# Side-chain swaps in a minibinder against a ParE-like toxin

The target was a ParE-like toxin domain-containing protein from a bacterial type II toxin-antitoxin system.

Target sequence: MKIYQSSLFEKKVKKMTKAEKEALDREVKNIAENPNIGEEKKGDLKGVFVHKFKLKTNLYLLAYRRADKDLELVMIGSHENYYRDLKSYLKSK

Starting binder: NQYEPAGEGPFGMSEREQYRIYALLAAEGLIEEMREDPNAPDYQDKREFLEMTLRYLQRLREEDNQ

Predicted structure:
């Protein structure tokens, strides 16, 4: 099994604390062992899975896709990270 | 970083598509938070971000139809 990452995911991981990265790597391992633990999304997000986990008091969402036995890590962030990053991106467009 | 770039494997996704997925997930999360706590002091801020996000998604759909 190979685990791929999107460019957006890579940028987010570079900004993570050590504690966040350790939690992320644990949850990626959990997904690799059982890719069905995430919720498969529907509609416009068809084919995207979301795995939620907590670190301290924050809820993080890990979005991934599957191809055969391989995984693509699409996105990671808390809800607060989503607002800030998306707002910044949309203002630049 | 121990994960491989997606462009070297079975996945290929433009920056536009990556941000489309990001926007859809963000909108879903905003809706959930607003439903869970409609009296939160930041409720109006979340609603404004949701509106901006939905306008972006609609623009992408319109571009896809051209």
């Amino acid at each position: 099994m190979k685990i791929y990452q999107s460019s957006l995911f890579e940028k987010k991981v570079k900004k993570m604390t050590k504690a966040e990265k350790e939690a992320l790597d644990r949850e990626v391992k959990n997904i690799a062992e059982n890719p069905n633990i995430g919720e498969e999304k529907k509609g416009d997000l068809k084919g995207v899975f979301v795995h939620k986990f907590k670190l301290k008091t924050n809820l993080y969402l890990l979005a991934y896709r599957r191809a055969d036995k391989d995984l693509e890590l699409v996105m990671i962030g808390s809800h607060e990270n989503y607002y800030r990053d998306l707002k910044s991106y949309l203002k630049s467009k | 970083n121990q994960y491989e770039p997606a462009g070297e494997g079975p996945f290929g996704m433009s920056e536009r598509e990556q941000y489309r997925i990001y926007a859809l997930l963000a909108a879903e999360g905003l809706i959930e938070e607003m439903r869970e706590d409609p009296n939160a002091p930041d409720y109006q801020d979340k609603r404004e971000f949701l509106e901006m996000t939905l306008r972006y998604l609609q623009r992408l759909r319109e571009e896809d139809n051209q």

Every structure and binding outcome here was predicted, and none was measured.

## 1. Tyr19 to Leu

Against the starting sequence, this swap was computed to be negative for binding. Leucine, in the binder's first helix, touched target Leu8 and Tyr89 as tyrosine had, but binder Glu33 lost its hold on target Tyr83. A flat ring may suit position 19 better than a branched chain.

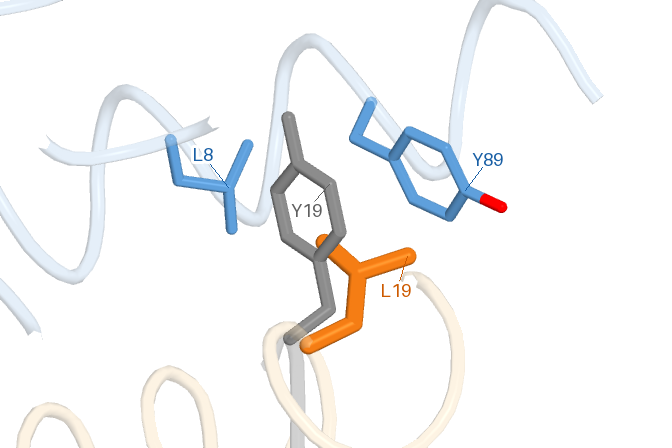
Tyr19 to Leu, with the old side chain gray, the new one orange, and target Leu8 and Tyr89 blue. Here and below, any dashes link polar atoms that lie close in one sampled model; a bond that most other predictions lack is treated as absent in the text.

## 2. Gln2 to Asn

According to the prediction, this mutant bound about as well as the parent sequence, which stayed in place. The glutamine, in the binder's N-terminal loop, had only grazed target Lys21 and Asp25, so little was probably at stake when the shorter asparagine found no lasting partner.

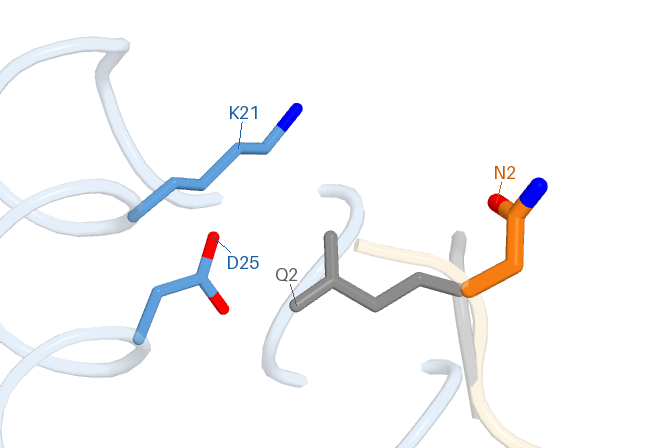
Gln2 to Asn, with target Lys21 and Asp25.

## 3. Leu25 to Asp

With this swap, the target was expected to be held more weakly. The first helix traded a hydrophobic contact with target Leu45 for a salt bridge to Lys41 and a hydrogen bond to Tyr82. These presumably did not repay the cost of stripping water from a carboxylate in greasy surroundings.

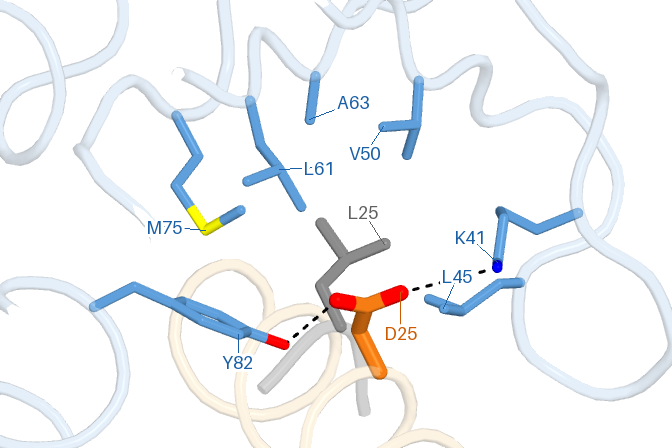
Leu25 to Asp, with target Lys41, Leu45, Val50 and Tyr82.

## 4. Tyr19 to Ile

The computed effect on binding was unfavorable. Like leucine, isoleucine still reached target Leu8 and Tyr89, and binder Glu33 again let go of target Tyr83. Both aliphatic replacements thus suggested that hydrophobicity alone was not enough here.

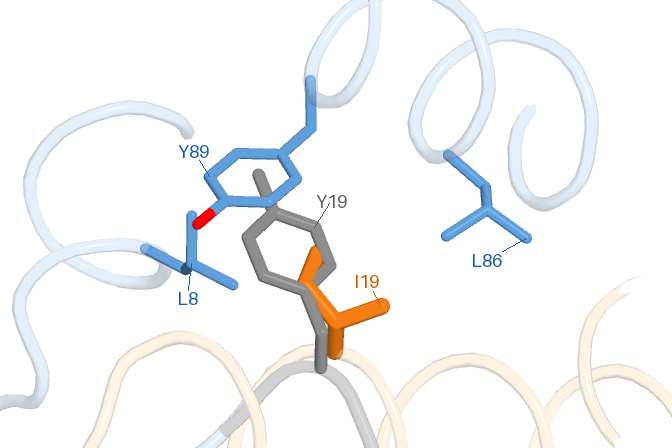
Tyr19 to Ile, beside target Leu8, Leu86 and Tyr89.

## 5. Ala6 to Pro

The prediction put this mutant level with the parent sequence, and alanine stayed. Proline has no amide hydrogen, and this loop position lost its backbone hydrogen bond to target Gln5. The ring lay against target Gln5, Ser6, Ser7 and Glu10, which may have compensated.

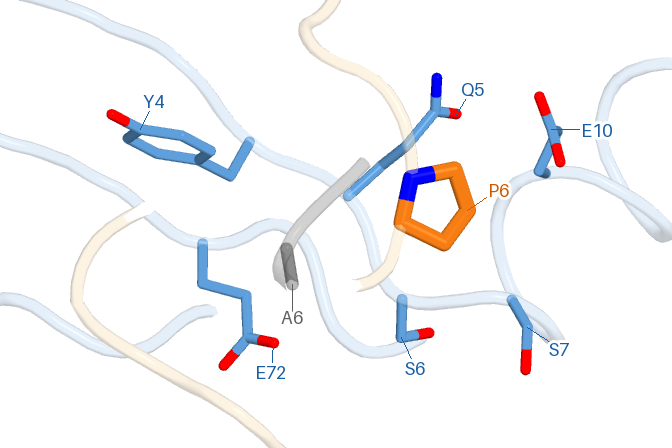
Ala6 to Pro, with target Gln5, Ser6, Ser7, Glu10 and Glu72.

## 6. Gln18 to Tyr

A tighter hold on the target was predicted, and the swap entered the parent sequence. From the first helix, glutamine had hydrogen-bonded to target Ser7 and the Leu8 backbone. Tyrosine instead lay across target Ser6, Leu8, Glu72 and Val74 and hydrogen-bonded to Glu72. The broader surface probably outweighed the lost bonds, including those from binder Arg20 and Arg61 to target Asp44.

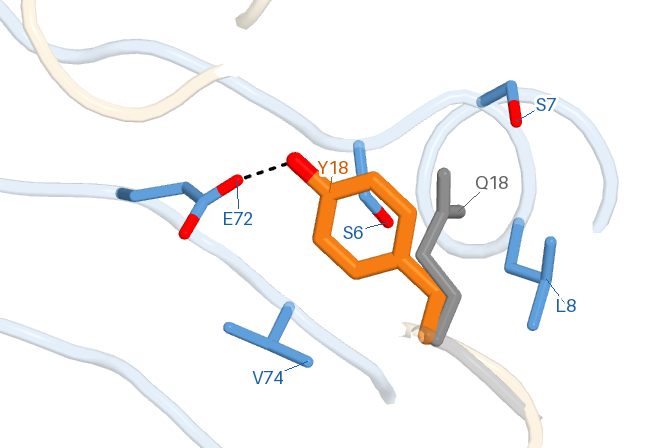
Gln18 to Tyr, among target Ser6, Ser7, Leu8, Glu72 and Val74.

## 7. Ala6 to Leu

Against the new parent sequence, computed binding was flat, and the swap was dropped. Leucine kept the backbone bond to target Gln5 and added contacts with Tyr4 and Ser6, but binder Pro10 and Phe11 came away from target Tyr4, perhaps an even trade.

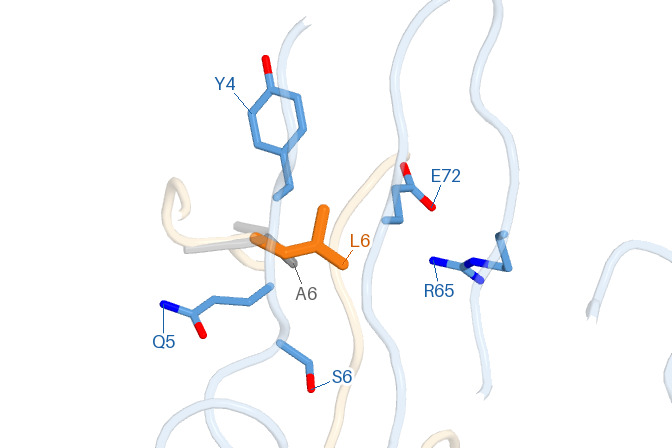
Ala6 to Leu, with target Tyr4, Gln5, Ser6 and Glu72.

## 8. Tyr22 to Arg

This mutant was predicted to bind worse than the parent sequence. Arginine, midway along the first helix, preserved the contacts with target Met75 and Leu86 and the hydrogen bond to the Tyr82 backbone. Those contacts did not explain the loss, though a charge may sit poorly between such nonpolar neighbors.

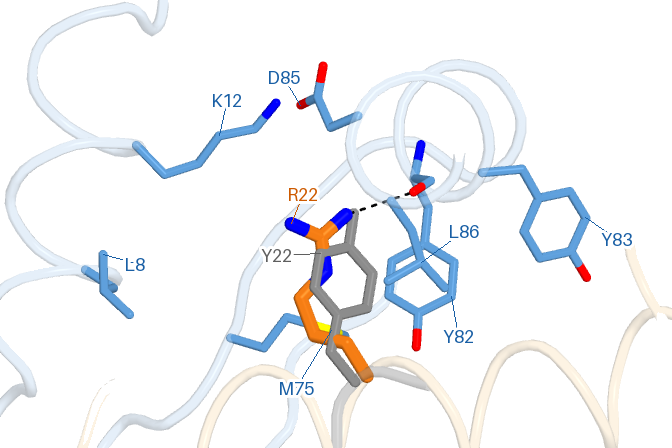
Tyr22 to Arg, with target Met75, Tyr82 and Leu86.

## 9. Ile21 to Val

The modelled grip on the target weakened. Isoleucine had reached from the first helix to target Val48 and Val74, whereas valine, one carbon smaller, met Leu45 instead. Losing that fit against the target's valines was the likely cost.

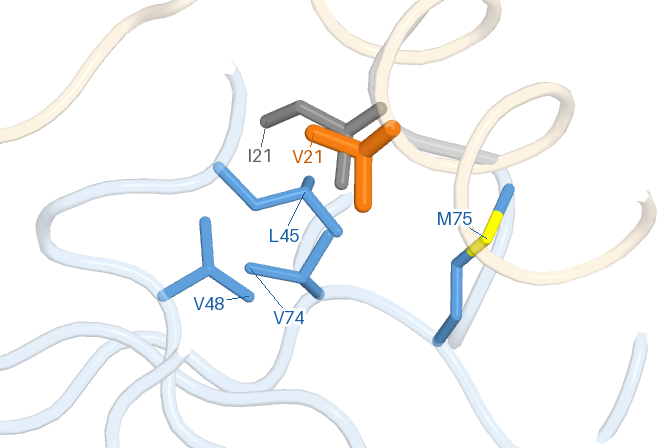
Ile21 to Val, with target Leu45, Val48 and Val74.

## 10. Glu4 to Ala

The swap was computed to be neutral for binding and was not kept. This loop residue paired with the backbone of target Ile3 and Gln5, much as a β-strand would, and leaned on Tyr4. Alanine did the same, so the carboxylate seemed dispensable.

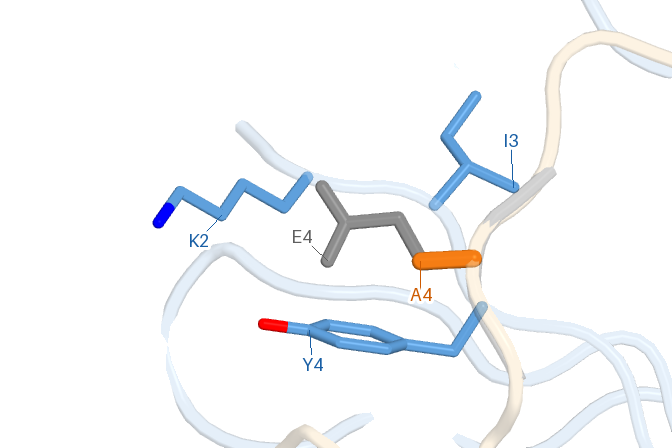
Glu4 to Ala, alongside target Lys2, Ile3 and Tyr4.

## 11. Glu4 to His

In the prediction, this mutant bound no differently from the parent sequence, so glutamate remained. The pairing with target Ile3 and Gln5 and the contact with Tyr4 again survived. With acidic, small and aromatic residues all tolerated, the main chain appeared to do the work.

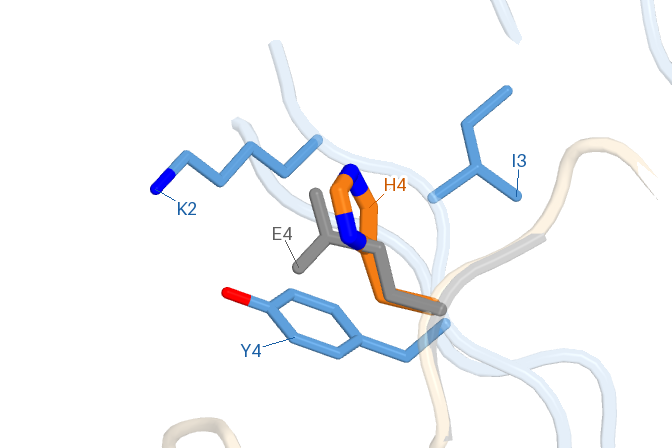
Glu4 to His, alongside target Lys2, Ile3 and Tyr4.

## 12. Ile21 to Met

With methionine here, the target was expected to be held less tightly. Like valine, it touched target Leu45 and gave up Val48 and Val74. Since a shorter and a longer chain both fell behind, isoleucine's particular shape probably mattered.

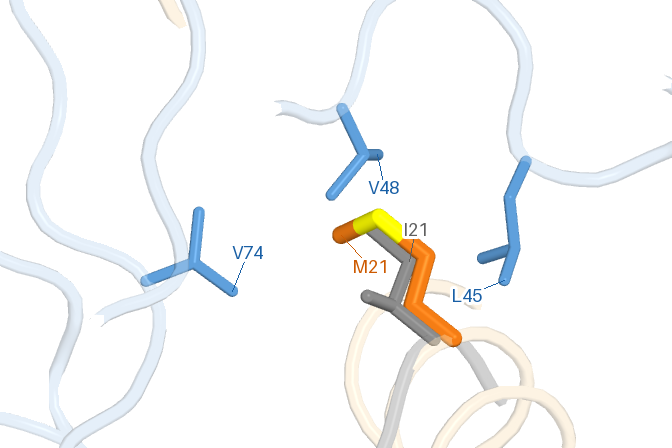
Ile21 to Met, with target Leu45, Val48 and Val74.

## 13. Tyr22 to Met

This swap was computed to be positive for binding and was carried forward. Methionine gave up the contact with target Met75 and the hydrogen bond to the Tyr82 backbone, settling against Tyr82 and Leu86. A flexible, uncharged chain may fit there better than tyrosine or arginine. Binder Glu15 also gained a hydrogen bond to target Tyr89, and binder Glu17 a salt bridge to target Arg65, but both had appeared with Arg22 too, so they were unlikely to be the whole explanation.

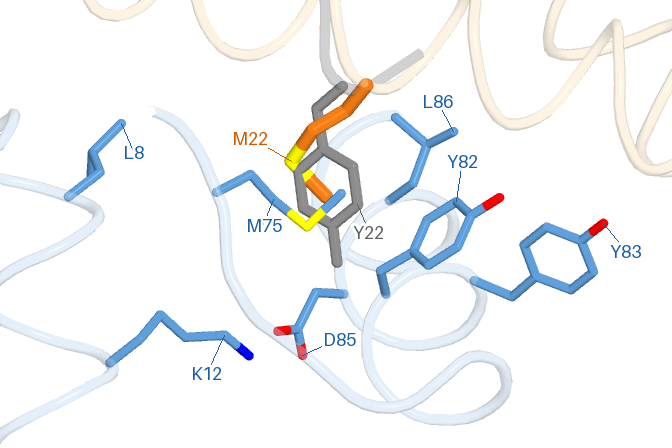
Tyr22 to Met, with target Met75, Tyr82 and Leu86.

## 14. Leu24 to Met

Predicted binding fell below that of the parent sequence. Both side chains reached from the first helix to target Asp44 and Leu45, leaving no clear local cause. Contacts shifted elsewhere, including loss of the salt bridge between binder Glu17 and target Arg65.

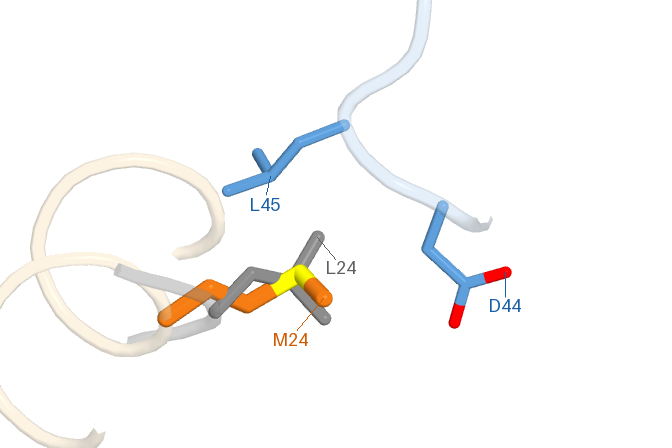
Leu24 to Met, beside target Asp44 and Leu45.

## 15. Gly29 to Asp

The target was expected to be held more tightly, and this mutant became the parent sequence. Glycine, in the first helix, had scarcely reached target Tyr83. Aspartate rested against that residue and hydrogen-bonded to target Tyr82. Asp25 had also bonded to Tyr82, but here no hydrophobic side chain was sacrificed, which may explain the difference.

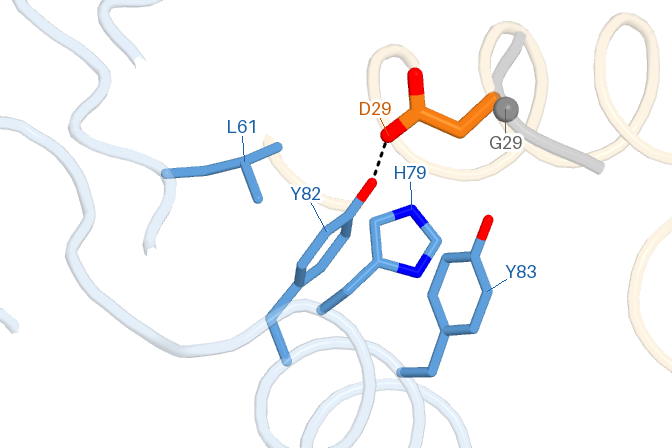
Gly29 to Asp, with target His79, Tyr82 and Tyr83.

## 16. Leu30 to Gln

Relative to the parent sequence, the computed effect on binding was negative. Glutamine still touched target Tyr83, while Met52 in the binder's second helix lost contact with target Lys91. A polar amide was plausibly a poorer partner than leucine for the tyrosine ring.

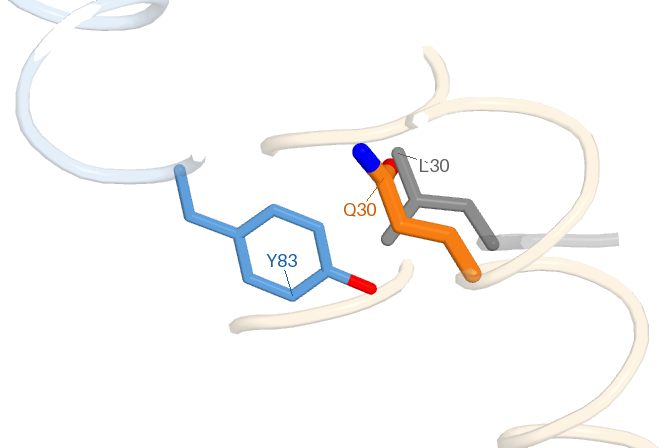
Leu30 to Gln, beside target Tyr83.

## 17. Pro5 to Val

This mutant was predicted to bind much like the parent sequence and was set aside. Proline had only brushed target Tyr4 and Gln5, and valine made similarly faint contact with Gln5, Ser7 and Glu10. This loop side chain seemed peripheral.

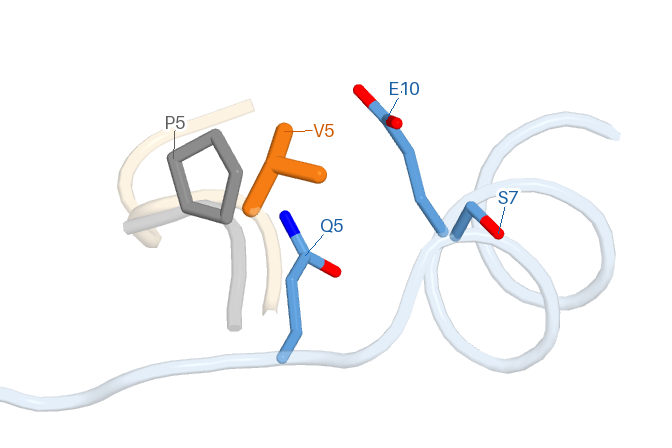
Pro5 to Val, with target Gln5, Ser7 and Glu10.

## 18. Tyr19 to Phe

An about equally tight hold was predicted, and tyrosine stayed. Phenylalanine kept the contact with target Tyr89 and also reached Leu8. Although leucine and isoleucine had been tried in an earlier background, the series suggested that the ring mattered and the hydroxyl did not.

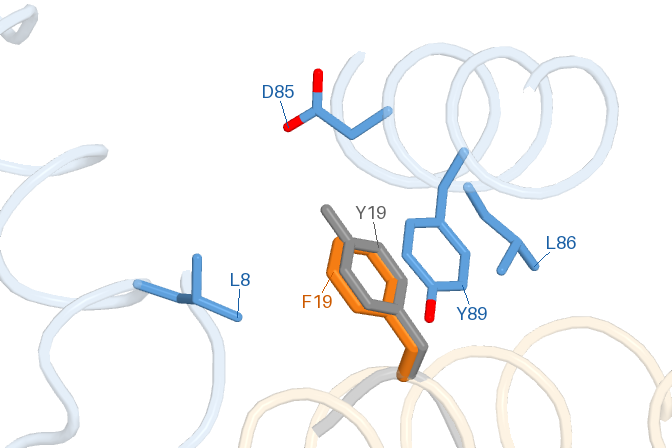
Tyr19 to Phe, with target Leu8, Leu86 and Tyr89.

## 19. Phe11 to His

Computed binding was essentially unchanged, and the swap was not adopted. From the binder's loop, phenylalanine had covered target Tyr4, Arg65 through Ala67, and Asp70 through Glu72, while histidine retained only Tyr4. The contacts did not explain why so broad a loss was tolerated.

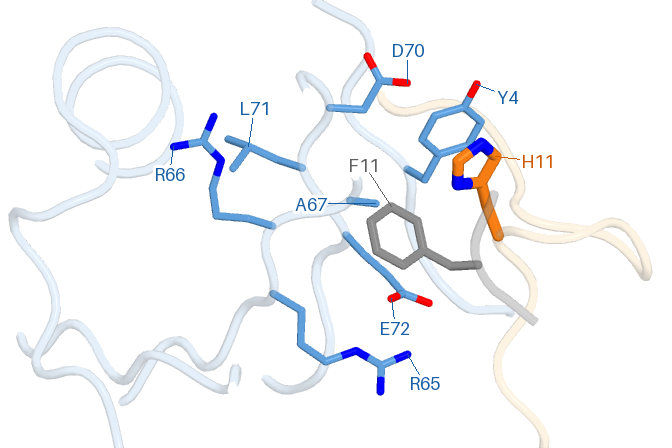
Phe11 to His, with target Tyr4, Arg65, Ala67 and Glu72.

## The final design and what the target wants

The best design was mutant 15, which combined Gln18 to Tyr, Tyr22 to Met and Gly29 to Asp. It was predicted to bind far better than the start, with a confidently modelled interface.

Final binder: NQYEPAGEGPFGMSEREYYRIMALLAAEDLIEEMREDPNAPDYQDKREFLEMTLRYLQRLREEDNQ

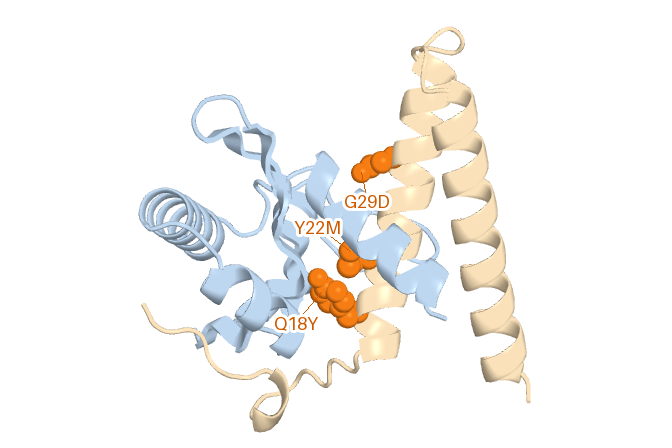
The final complex, with the target pale blue, the binder pale orange, and side chains that differ from the start as orange spheres.

The predictions favored a first helix with a closely fitted, mostly nonpolar face. That meant tyrosine at 18 against target Leu8 and Val74, an aromatic ring at 19 against Tyr89, isoleucine at 21 against Val48 and Val74, and methionine at 22 against Met75, Tyr82 and Leu86. Leucine was preferred at binder positions 24 and 25, beside target Leu45, and at 30, beside Tyr83. Aspartate at 29 added a hydrogen bond to target Tyr82.

The binder's loop paired with the target's backbone and tolerated the swaps at 2, 4, 5, 6 and 11 without gain. Binder Tyr3 and the second helix's Phe49, Met52 and Tyr56 also lined the interface but went untested.

The predictions argued against aliphatic replacements at binder position 19, resizing Ile21, methionine at 24, and putting charge or polarity on the nonpolar face, as with Arg22, Asp25 and Gln30.